Mutations in a minibinder against ClpS

The target was the bacterial ATP-dependent Clp protease adapter protein ClpS.

Target sequence: MSKAGTSESVKVKPQQTSQRPRPFKVLLHNDHYTSMEFVVYVLQAIFDKNGSEAQKIMLNVHQQGIGIAGIYPAAIAETKIDQVHKMAETDGFPLKCSMEPA

Starting binder sequence: QNNYTEEANEEVKEIAYLFLEFWKKQEGLEADLQAEHMARETIRFFEKRGNKEMVKVYKDILKVVEERVRRRRAEQ

This is the structural model for those sequences.
Amino acid sequence: MSKAGTSESVKVKPQQTSQRPRPFKVLLHNDHYTSMEFVVYVLQAIFDKNGSEAQKIMLNVHQQGIGIAGIYPAAIAETKIDQVHKMAETDGFPLKCSMEPA
Amino acid sequence: QNNYTEEANEEVKEIAYLFLEFWKKQEGLEADLQAEHMARETIRFFEKRGNKEMVKVYKDILKVVEERVRRRRAEQ
């Protein structure tokens, strides 16, 4: 697996050296229709948060409009976003998840 | 896995309390209708997962929300 050096893109350039991957924040967005219980469930199941951590992040989403679910290398962040959207679609919630450079 | 231990259910009940606290601070029929929708979807969420205790909790919440909706409509 290539490691991105100073690159700001999610695509990894062909690199011969070992460098740390660029971290990305994964963000959950408030929408007034997604159950608070579902947000906590997602944080525990996908982002490995315990109950207390998940509740605090859920409150940030509800009160601030956005919450940081975790920080990961780009490929992992993309996988987790996909997992959130699939789980939300299955349960009928419009929950949106995105990523940005940390 | 659909294992809701006694401890896990207590944590989930705390979230139900927060839902009620946030809703009670909001004003207007739109907020009440959003809360009604959220409660119904949360019931469906727990029904799918076989958590009968939390289904009952949110059905009770729904009754409280529905009563406030009725009261506000009658005040029109």
């Amino acid at each position: 697996m290539s490691k991105a050096g100073t690159s700001e893109s999610v695509k990894v350039k062909p690199q011969q050296t070992s460098q740390r991957p660029r971290p990305f924040k994964v963000l959950l967005h408030n929408d007034h229709y997604t159950s608070m219980e579902f947000v906590v469930y997602v944080l525990q199941a996908i982002f490995d948060k315990n109950g207390s951590e998940a509740q605090k992040i859920m409150l940030n989403v509800h009160q601030q409009g956005i919450g940081i679910a975790g920080i990961y290398p780009a490929a992992i962040a993309e996988t987790k976003i996909d997992q959130v959207h699939k789980m939300a679609e299955t349960d009928g919630f419009p929950l949106k998840c995105s990523m940005e450079p940390a | 896995q659909n294992n809701y231990t006694e401890e896990a259910n207590e944590e989930v009940k705390e979230i139900a309390y927060l839902f009620l606290e946030f809703w009670k601070k909001q004003e207007g029929l739109e907020a009440d209708l959003q809360a009604e929708h959220m409660a119904r979807e949360t019931i469906r969420f727990f029904e799918k997962r076989g958590n009968k205790e939390m289904v009952k909790v949110y059905k009770d919440i729904l009754k409280v929300v529905e009563e406030r909706v009725r009261r506000r409509r009658a005040e029109q």

All structures and outcomes here came from computing and comparing models of the complex, and none was measured.

The first step combined Val12Leu in the binder's first helix with Gln34Lys in its second. Val12 had grazed the target's Glu37, and Gln34 its His32 and Tyr33. Swapped into the starting design, the initial reference, the pair greatly impaired predicted binding and was dropped. The variant could not be placed reliably on ClpS, leaving no contacts to explain why.

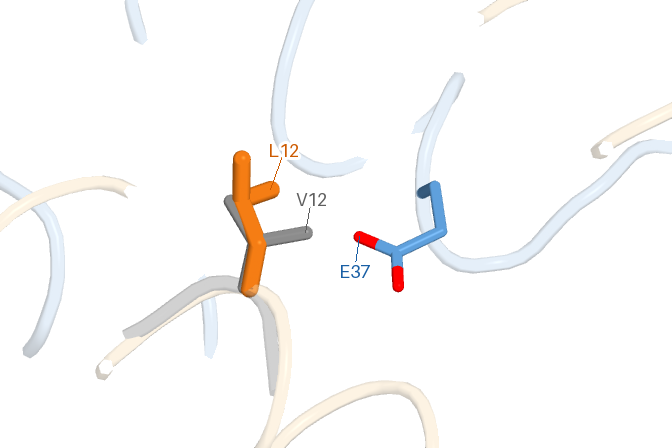
Val12Leu overlaid on the reference pose near target Glu37, with the old side chain gray, the new one orange and the target residue blue. Dashes in these pictures mark polar contacts in a single prediction; the text goes by what most predictions agree on, which may be fewer bonds.

Step two paired Gln34Lys with Glu41Met, also in the second helix, where Glu41 had rested against the target's Phe93. The variant was predicted to bind more strongly and became the reference. Lys34 now packed against target His32, while Met41 kept the Phe93 contact. Methionine probably suited that aromatic ring better than a charged carboxylate, though this step did not separate the mutations.

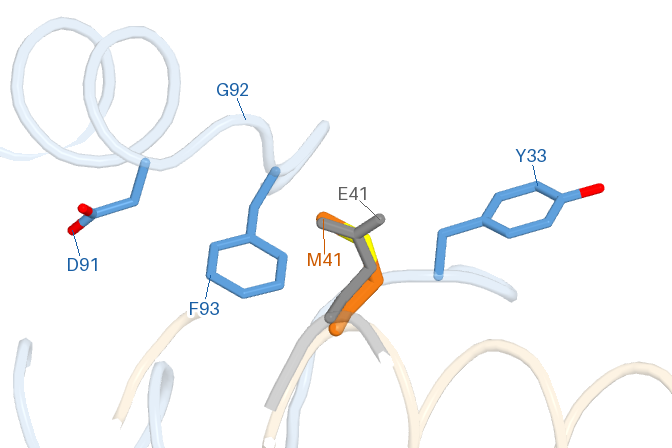
Glu41Met with target Tyr33, Asp91, Gly92 and Phe93.

Step three, Phe45Tyr, altered a second-helix ring nestled among the target's Glu37, Phe38, Tyr41 and Phe93. What it did was sharply reduce predicted binding, so Phe45 stayed. No dependable pose emerged; the added hydroxyl may have been hard to bury among those largely aromatic neighbors.

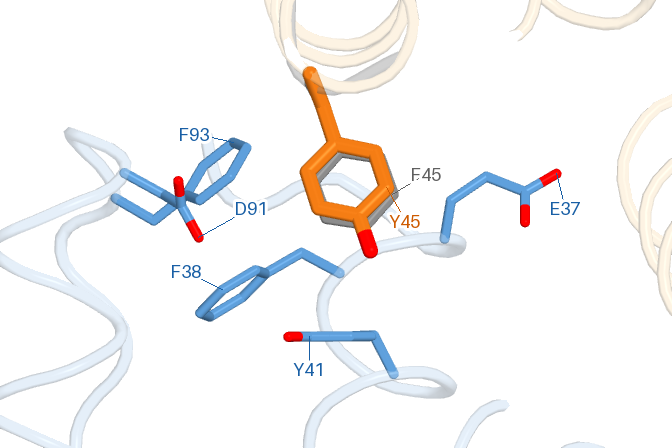
Phe45Tyr overlaid on the reference pose, with target Glu37, Phe38, Tyr41 and Phe93.

Step four brought Ile15Met and Arg49Lys. Ile15, in the first helix, had touched target Glu37 and Val40, while Arg49, in the second, lay against target Tyr41 and formed a salt bridge with Asp91. Binding was expected to be far weaker than the reference's, and neither mutation was kept. Without a trustworthy pose, the loss could not be traced to either site.

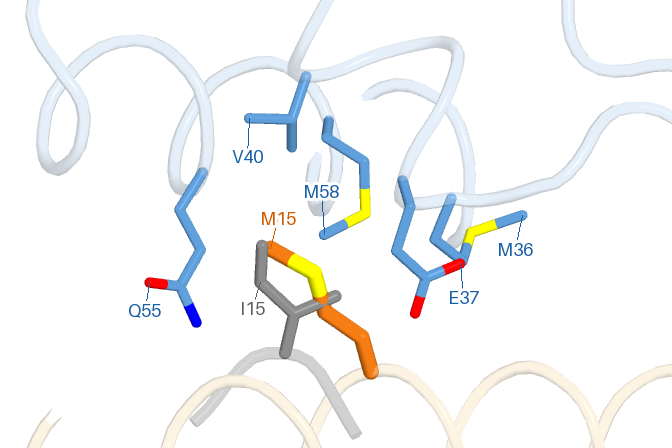
Ile15Met with target Met36, Glu37, Val40 and Met58.

Step five joined Phe22Gln to Met38Lys. Phe22, in the first helix, had contacted target Met36, His62 and Gln63; Met38, in the second, had only brushed target His32, Tyr33 and Thr34. Modelled engagement was reduced, and the reference stood. Gln22 retained only His62, and Lys38 leaned on His32. Losing the ring's hydrophobic packing was a plausible cause, although the lysine may have contributed.

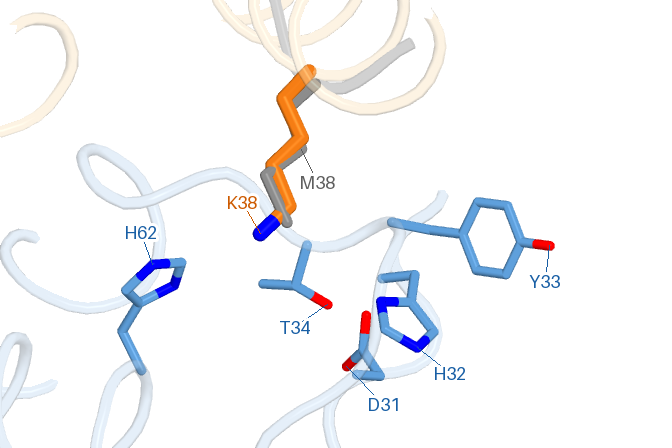
Met38Lys with target His32, Tyr33, Thr34 and His62.

In step six, Arg49Pro replaced the arginine that met the target's Tyr41 and Asp91. Placed in the reference, it severely impaired predicted binding and was discarded. The model found no convincing arrangement. Proline cannot form a salt bridge and lacks the amide hydrogen that helices use, so both the contact and the helix may have suffered.

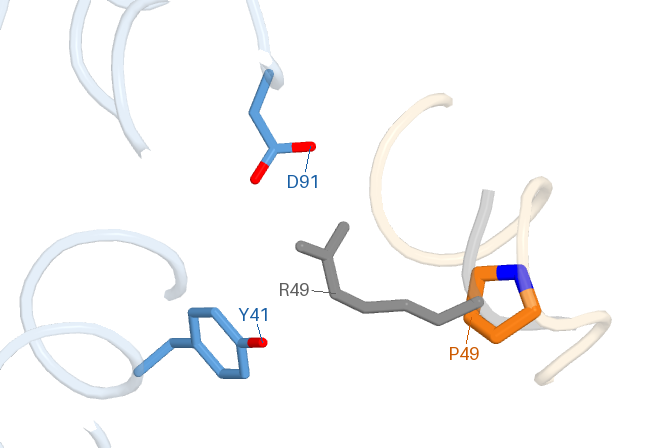
Arg49Pro overlaid on the reference pose, with target Tyr41 and Asp91.

Step seven combined Glu14Gln and Met41Tyr. Glu14, in the first helix, had hydrogen-bonded to target Gln55, and Met41 had sat against target Phe93. The variant was predicted to bind far less strongly than the reference and was set aside. Its placement was uncertain. Tyrosine might have crowded Phe93, or the lost charge at position 14 might have mattered.

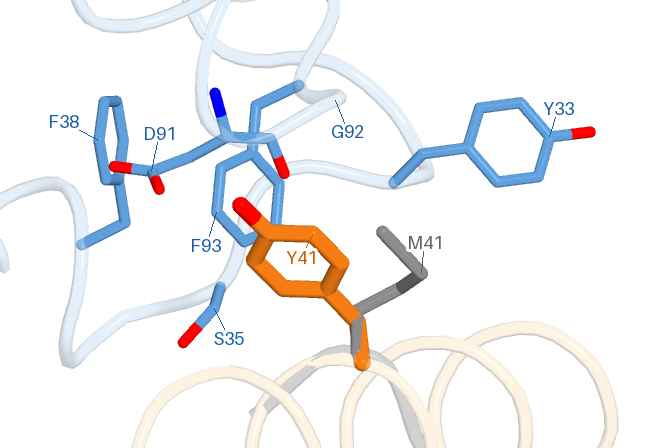
Met41Tyr overlaid on the reference pose, with target Tyr33, Phe38 and Phe93.

Step eight, Phe45Leu, returned to the ring beside target Glu37, Phe38, Tyr41 and Phe93. Its effect was to cut predicted binding steeply, and Phe45 again remained. There was no reliable pose, but leucine is smaller and not aromatic, suggesting that hydrophobicity alone was insufficient. Taken with tyrosine, this pointed to a site closely fitted to phenylalanine.

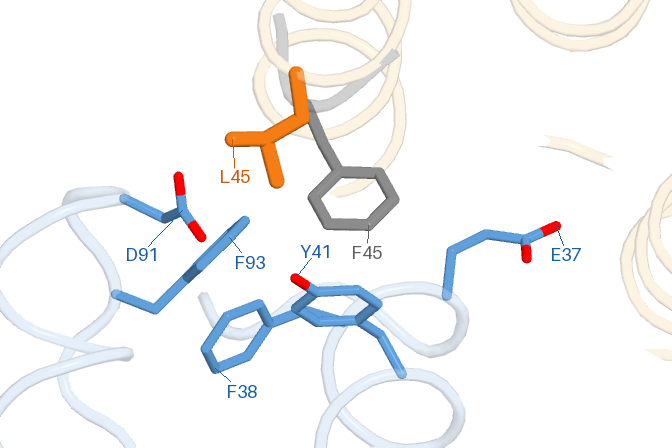
Phe45Leu overlaid on the reference pose, with target Glu37, Phe38, Tyr41 and Phe93.

Step nine tried Arg49Met at the contact with target Tyr41 and Asp91. Expected binding was much weaker than the reference's, so arginine was retained. The complex could not be modelled with confidence. Methionine suits helices and can pack against a ring but is uncharged, which suggested that the salt bridge mattered.

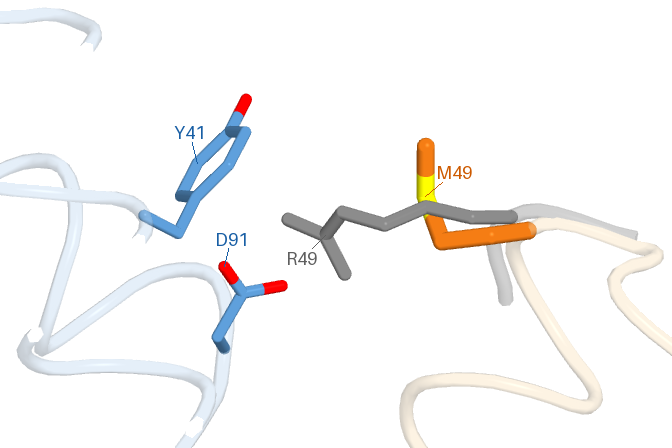
Arg49Met overlaid on the reference pose, with target Tyr41 and Asp91.

Step ten introduced Ala16Asp and Lys34Ser. Ala16, in the first helix, had just reached target Glu37, and Lys34 had packed against target His32. Computed engagement fell far below that of the reference, which was kept. No clear binding mode appeared. Aspartate could have repelled Glu37, and serine may have been too short to reach His32.

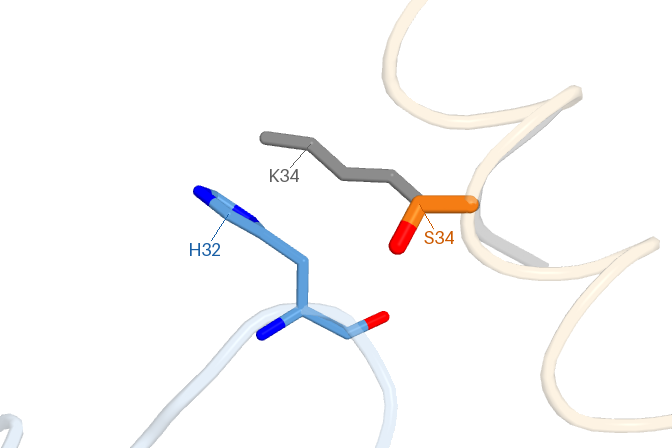
Lys34Ser overlaid on the reference pose, with target His32.

In step eleven, Lys34Asn and Met41Val shortened the side chains resting on target His32 and Phe93, respectively. Swapped into the reference, they greatly weakened predicted binding and were not carried forward. Asn34 only skimmed His32, while Val41 still met Phe93. Reduced reach, or valine's poorer fit to a helix, could have been responsible.

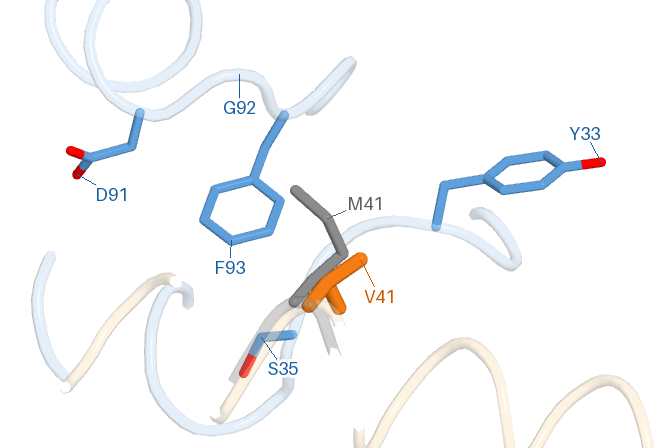
Met41Val with target Tyr33, Ser35, Asp91 and Phe93.

Step twelve made Val12Leu by itself, where valine had lightly touched target Glu37. This variant was predicted to bind far more strongly and became the reference. Leu12 also made only glancing contact with Glu37, so the contacts did not explain the gain. The variant differed from that of step one only in having Met41 instead of Glu41, suggesting that leucine's benefit depended on the rest of the binder.

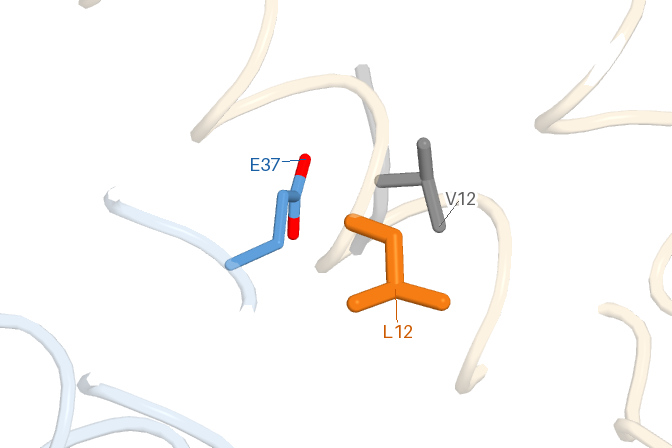
Val12Leu with target Glu37.

Step thirteen was Lys48Arg in the second helix. Lys48 had hydrogen-bonded to the backbone of target Thr90 and formed a salt bridge with Asp91. What the mutation did was boost predicted binding, giving a new reference. Arg48 kept the bridge but not the Thr90 bond. Elsewhere, the binder's Ala16 gained a backbone hydrogen bond to target Glu37, Phe45 gained packing against target Phe93, and Thr42 shifted from target Glu37 to Ser35. The benefit may have come from this wider resettling.

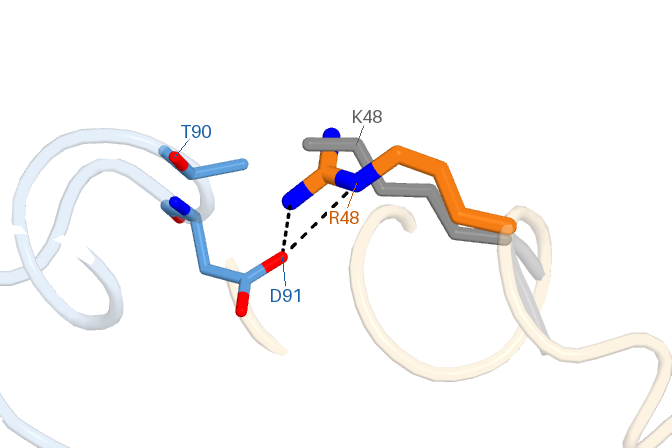
Lys48Arg with target Thr90 and Asp91.

Step fourteen paired Ile15Gln with Thr42Tyr. Ile15 had lain among target Met36, Glu37, Val40 and Met58, and Thr42, in the second helix, against target Ser35. Binding was expected to be far weaker than the reference's, and both were dropped. No credible pose resulted. A polar amide in a mostly hydrophobic patch, a bulky ring in threonine's place, or both could have been the cause.

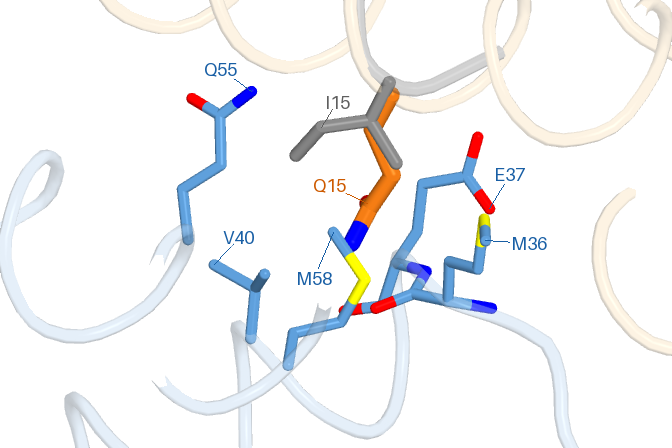
Ile15Gln overlaid on the reference pose, with target Met36, Glu37, Val40 and Met58.

Step fifteen, Lys34Arg, changed the lysine that by then lay against target His32 and Tyr33. Predicted engagement was lower than the reference's, so lysine stayed. Arg34 held the same partners, and the binder's Met38 added a contact with target Thr34, leaving the decline without an evident explanation.

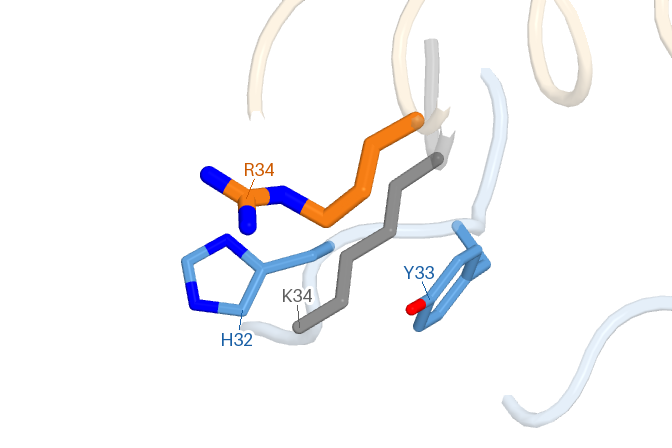
Lys34Arg with target His32 and Tyr33.

Step sixteen made Leu18Phe in the first helix, where leucine had brushed target Gln55 and Leu59. Introduced into the reference, it badly impaired modelled binding and was rejected. Phe18 packed against target Met36 and Leu59, but the binder's Phe22 lost those same partners. The new ring apparently gained its contacts at the expense of its neighbor one turn along.

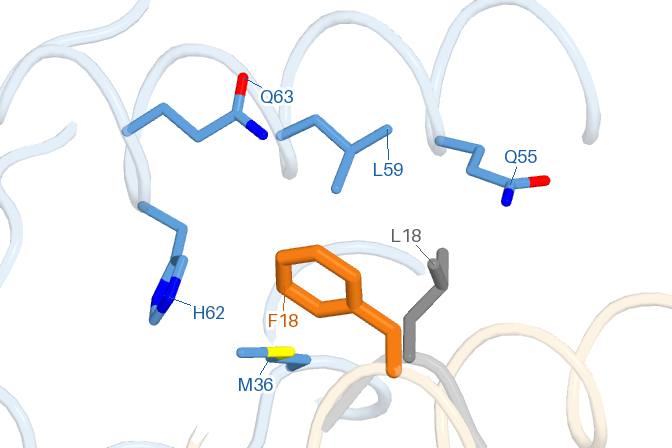
Leu18Phe with target Met36, Gln55, Leu59 and His62.

Step seventeen, Thr42His, replaced the threonine beside target Ser35. The variant was predicted to bind much less strongly than the reference and was not kept. It had no well-defined position on ClpS. As with tyrosine earlier, there may have been too little room for a ring here.

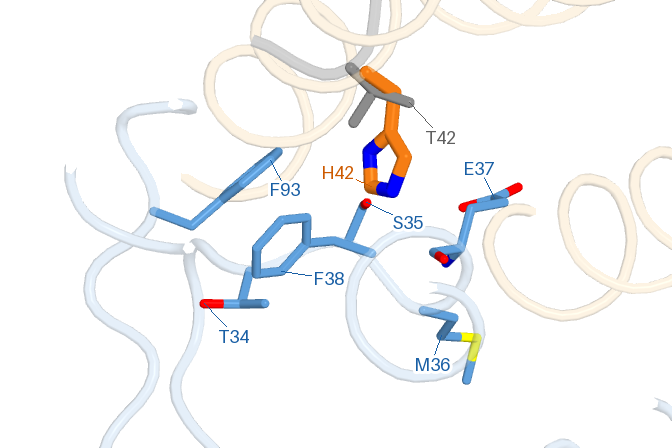
Thr42His overlaid on the reference pose, with target Ser35, Glu37, Phe38 and Phe93.

The best design overall was the reference from step thirteen, carrying Val12Leu, Gln34Lys, Glu41Met and Lys48Arg. Its interface was modelled with confidence, and its predicted binding was far better than the starting design's.

Final binder sequence: QNNYTEEANEELKEIAYLFLEFWKKQEGLEADLKAEHMARMTIRFFERRGNKEMVKVYKDILKVVEERVRRRRAEQ

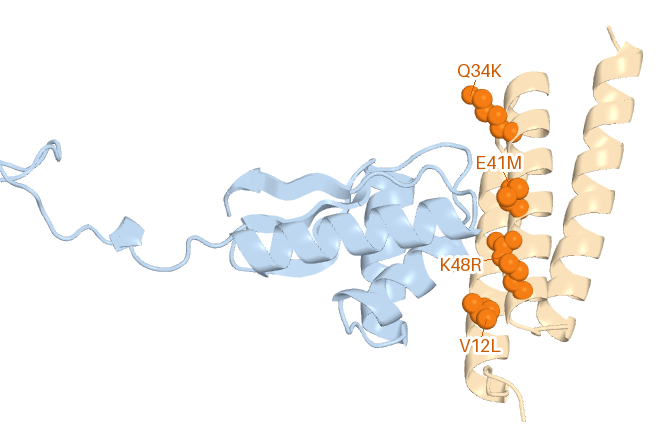
The whole final complex, with ClpS pale blue, the binder pale orange and side chains that differ from the start as orange spheres.

On the binder's first helix, the predictions favored hydrophobic side chains: Ile15 against target Met36, Val40 and Met58, and Phe22 against target Met36, Leu59 and His62. On the second, they favored Phe45 among target Phe38, Tyr41 and Phe93, Met41 beside that same Phe93, and Lys34 along target His32 and Tyr33, with arginines at binder positions 48 and 49 pairing with target Asp91. The target's Glu37 was held by hydrogen bonds from the binder's Ala16 backbone and third-helix Tyr58, and flanked by its Phe46 and Leu12, the leucine being favored only with Met41 present.

The predictions argued against tyrosine or leucine at binder position 45, loss of arginine at 49, arginine at 34, and rings at 18 or 42. Polar replacements at 15 and 22 and an acid at 16 also looked unfavorable, though less certainly, since each was tried only alongside another mutation.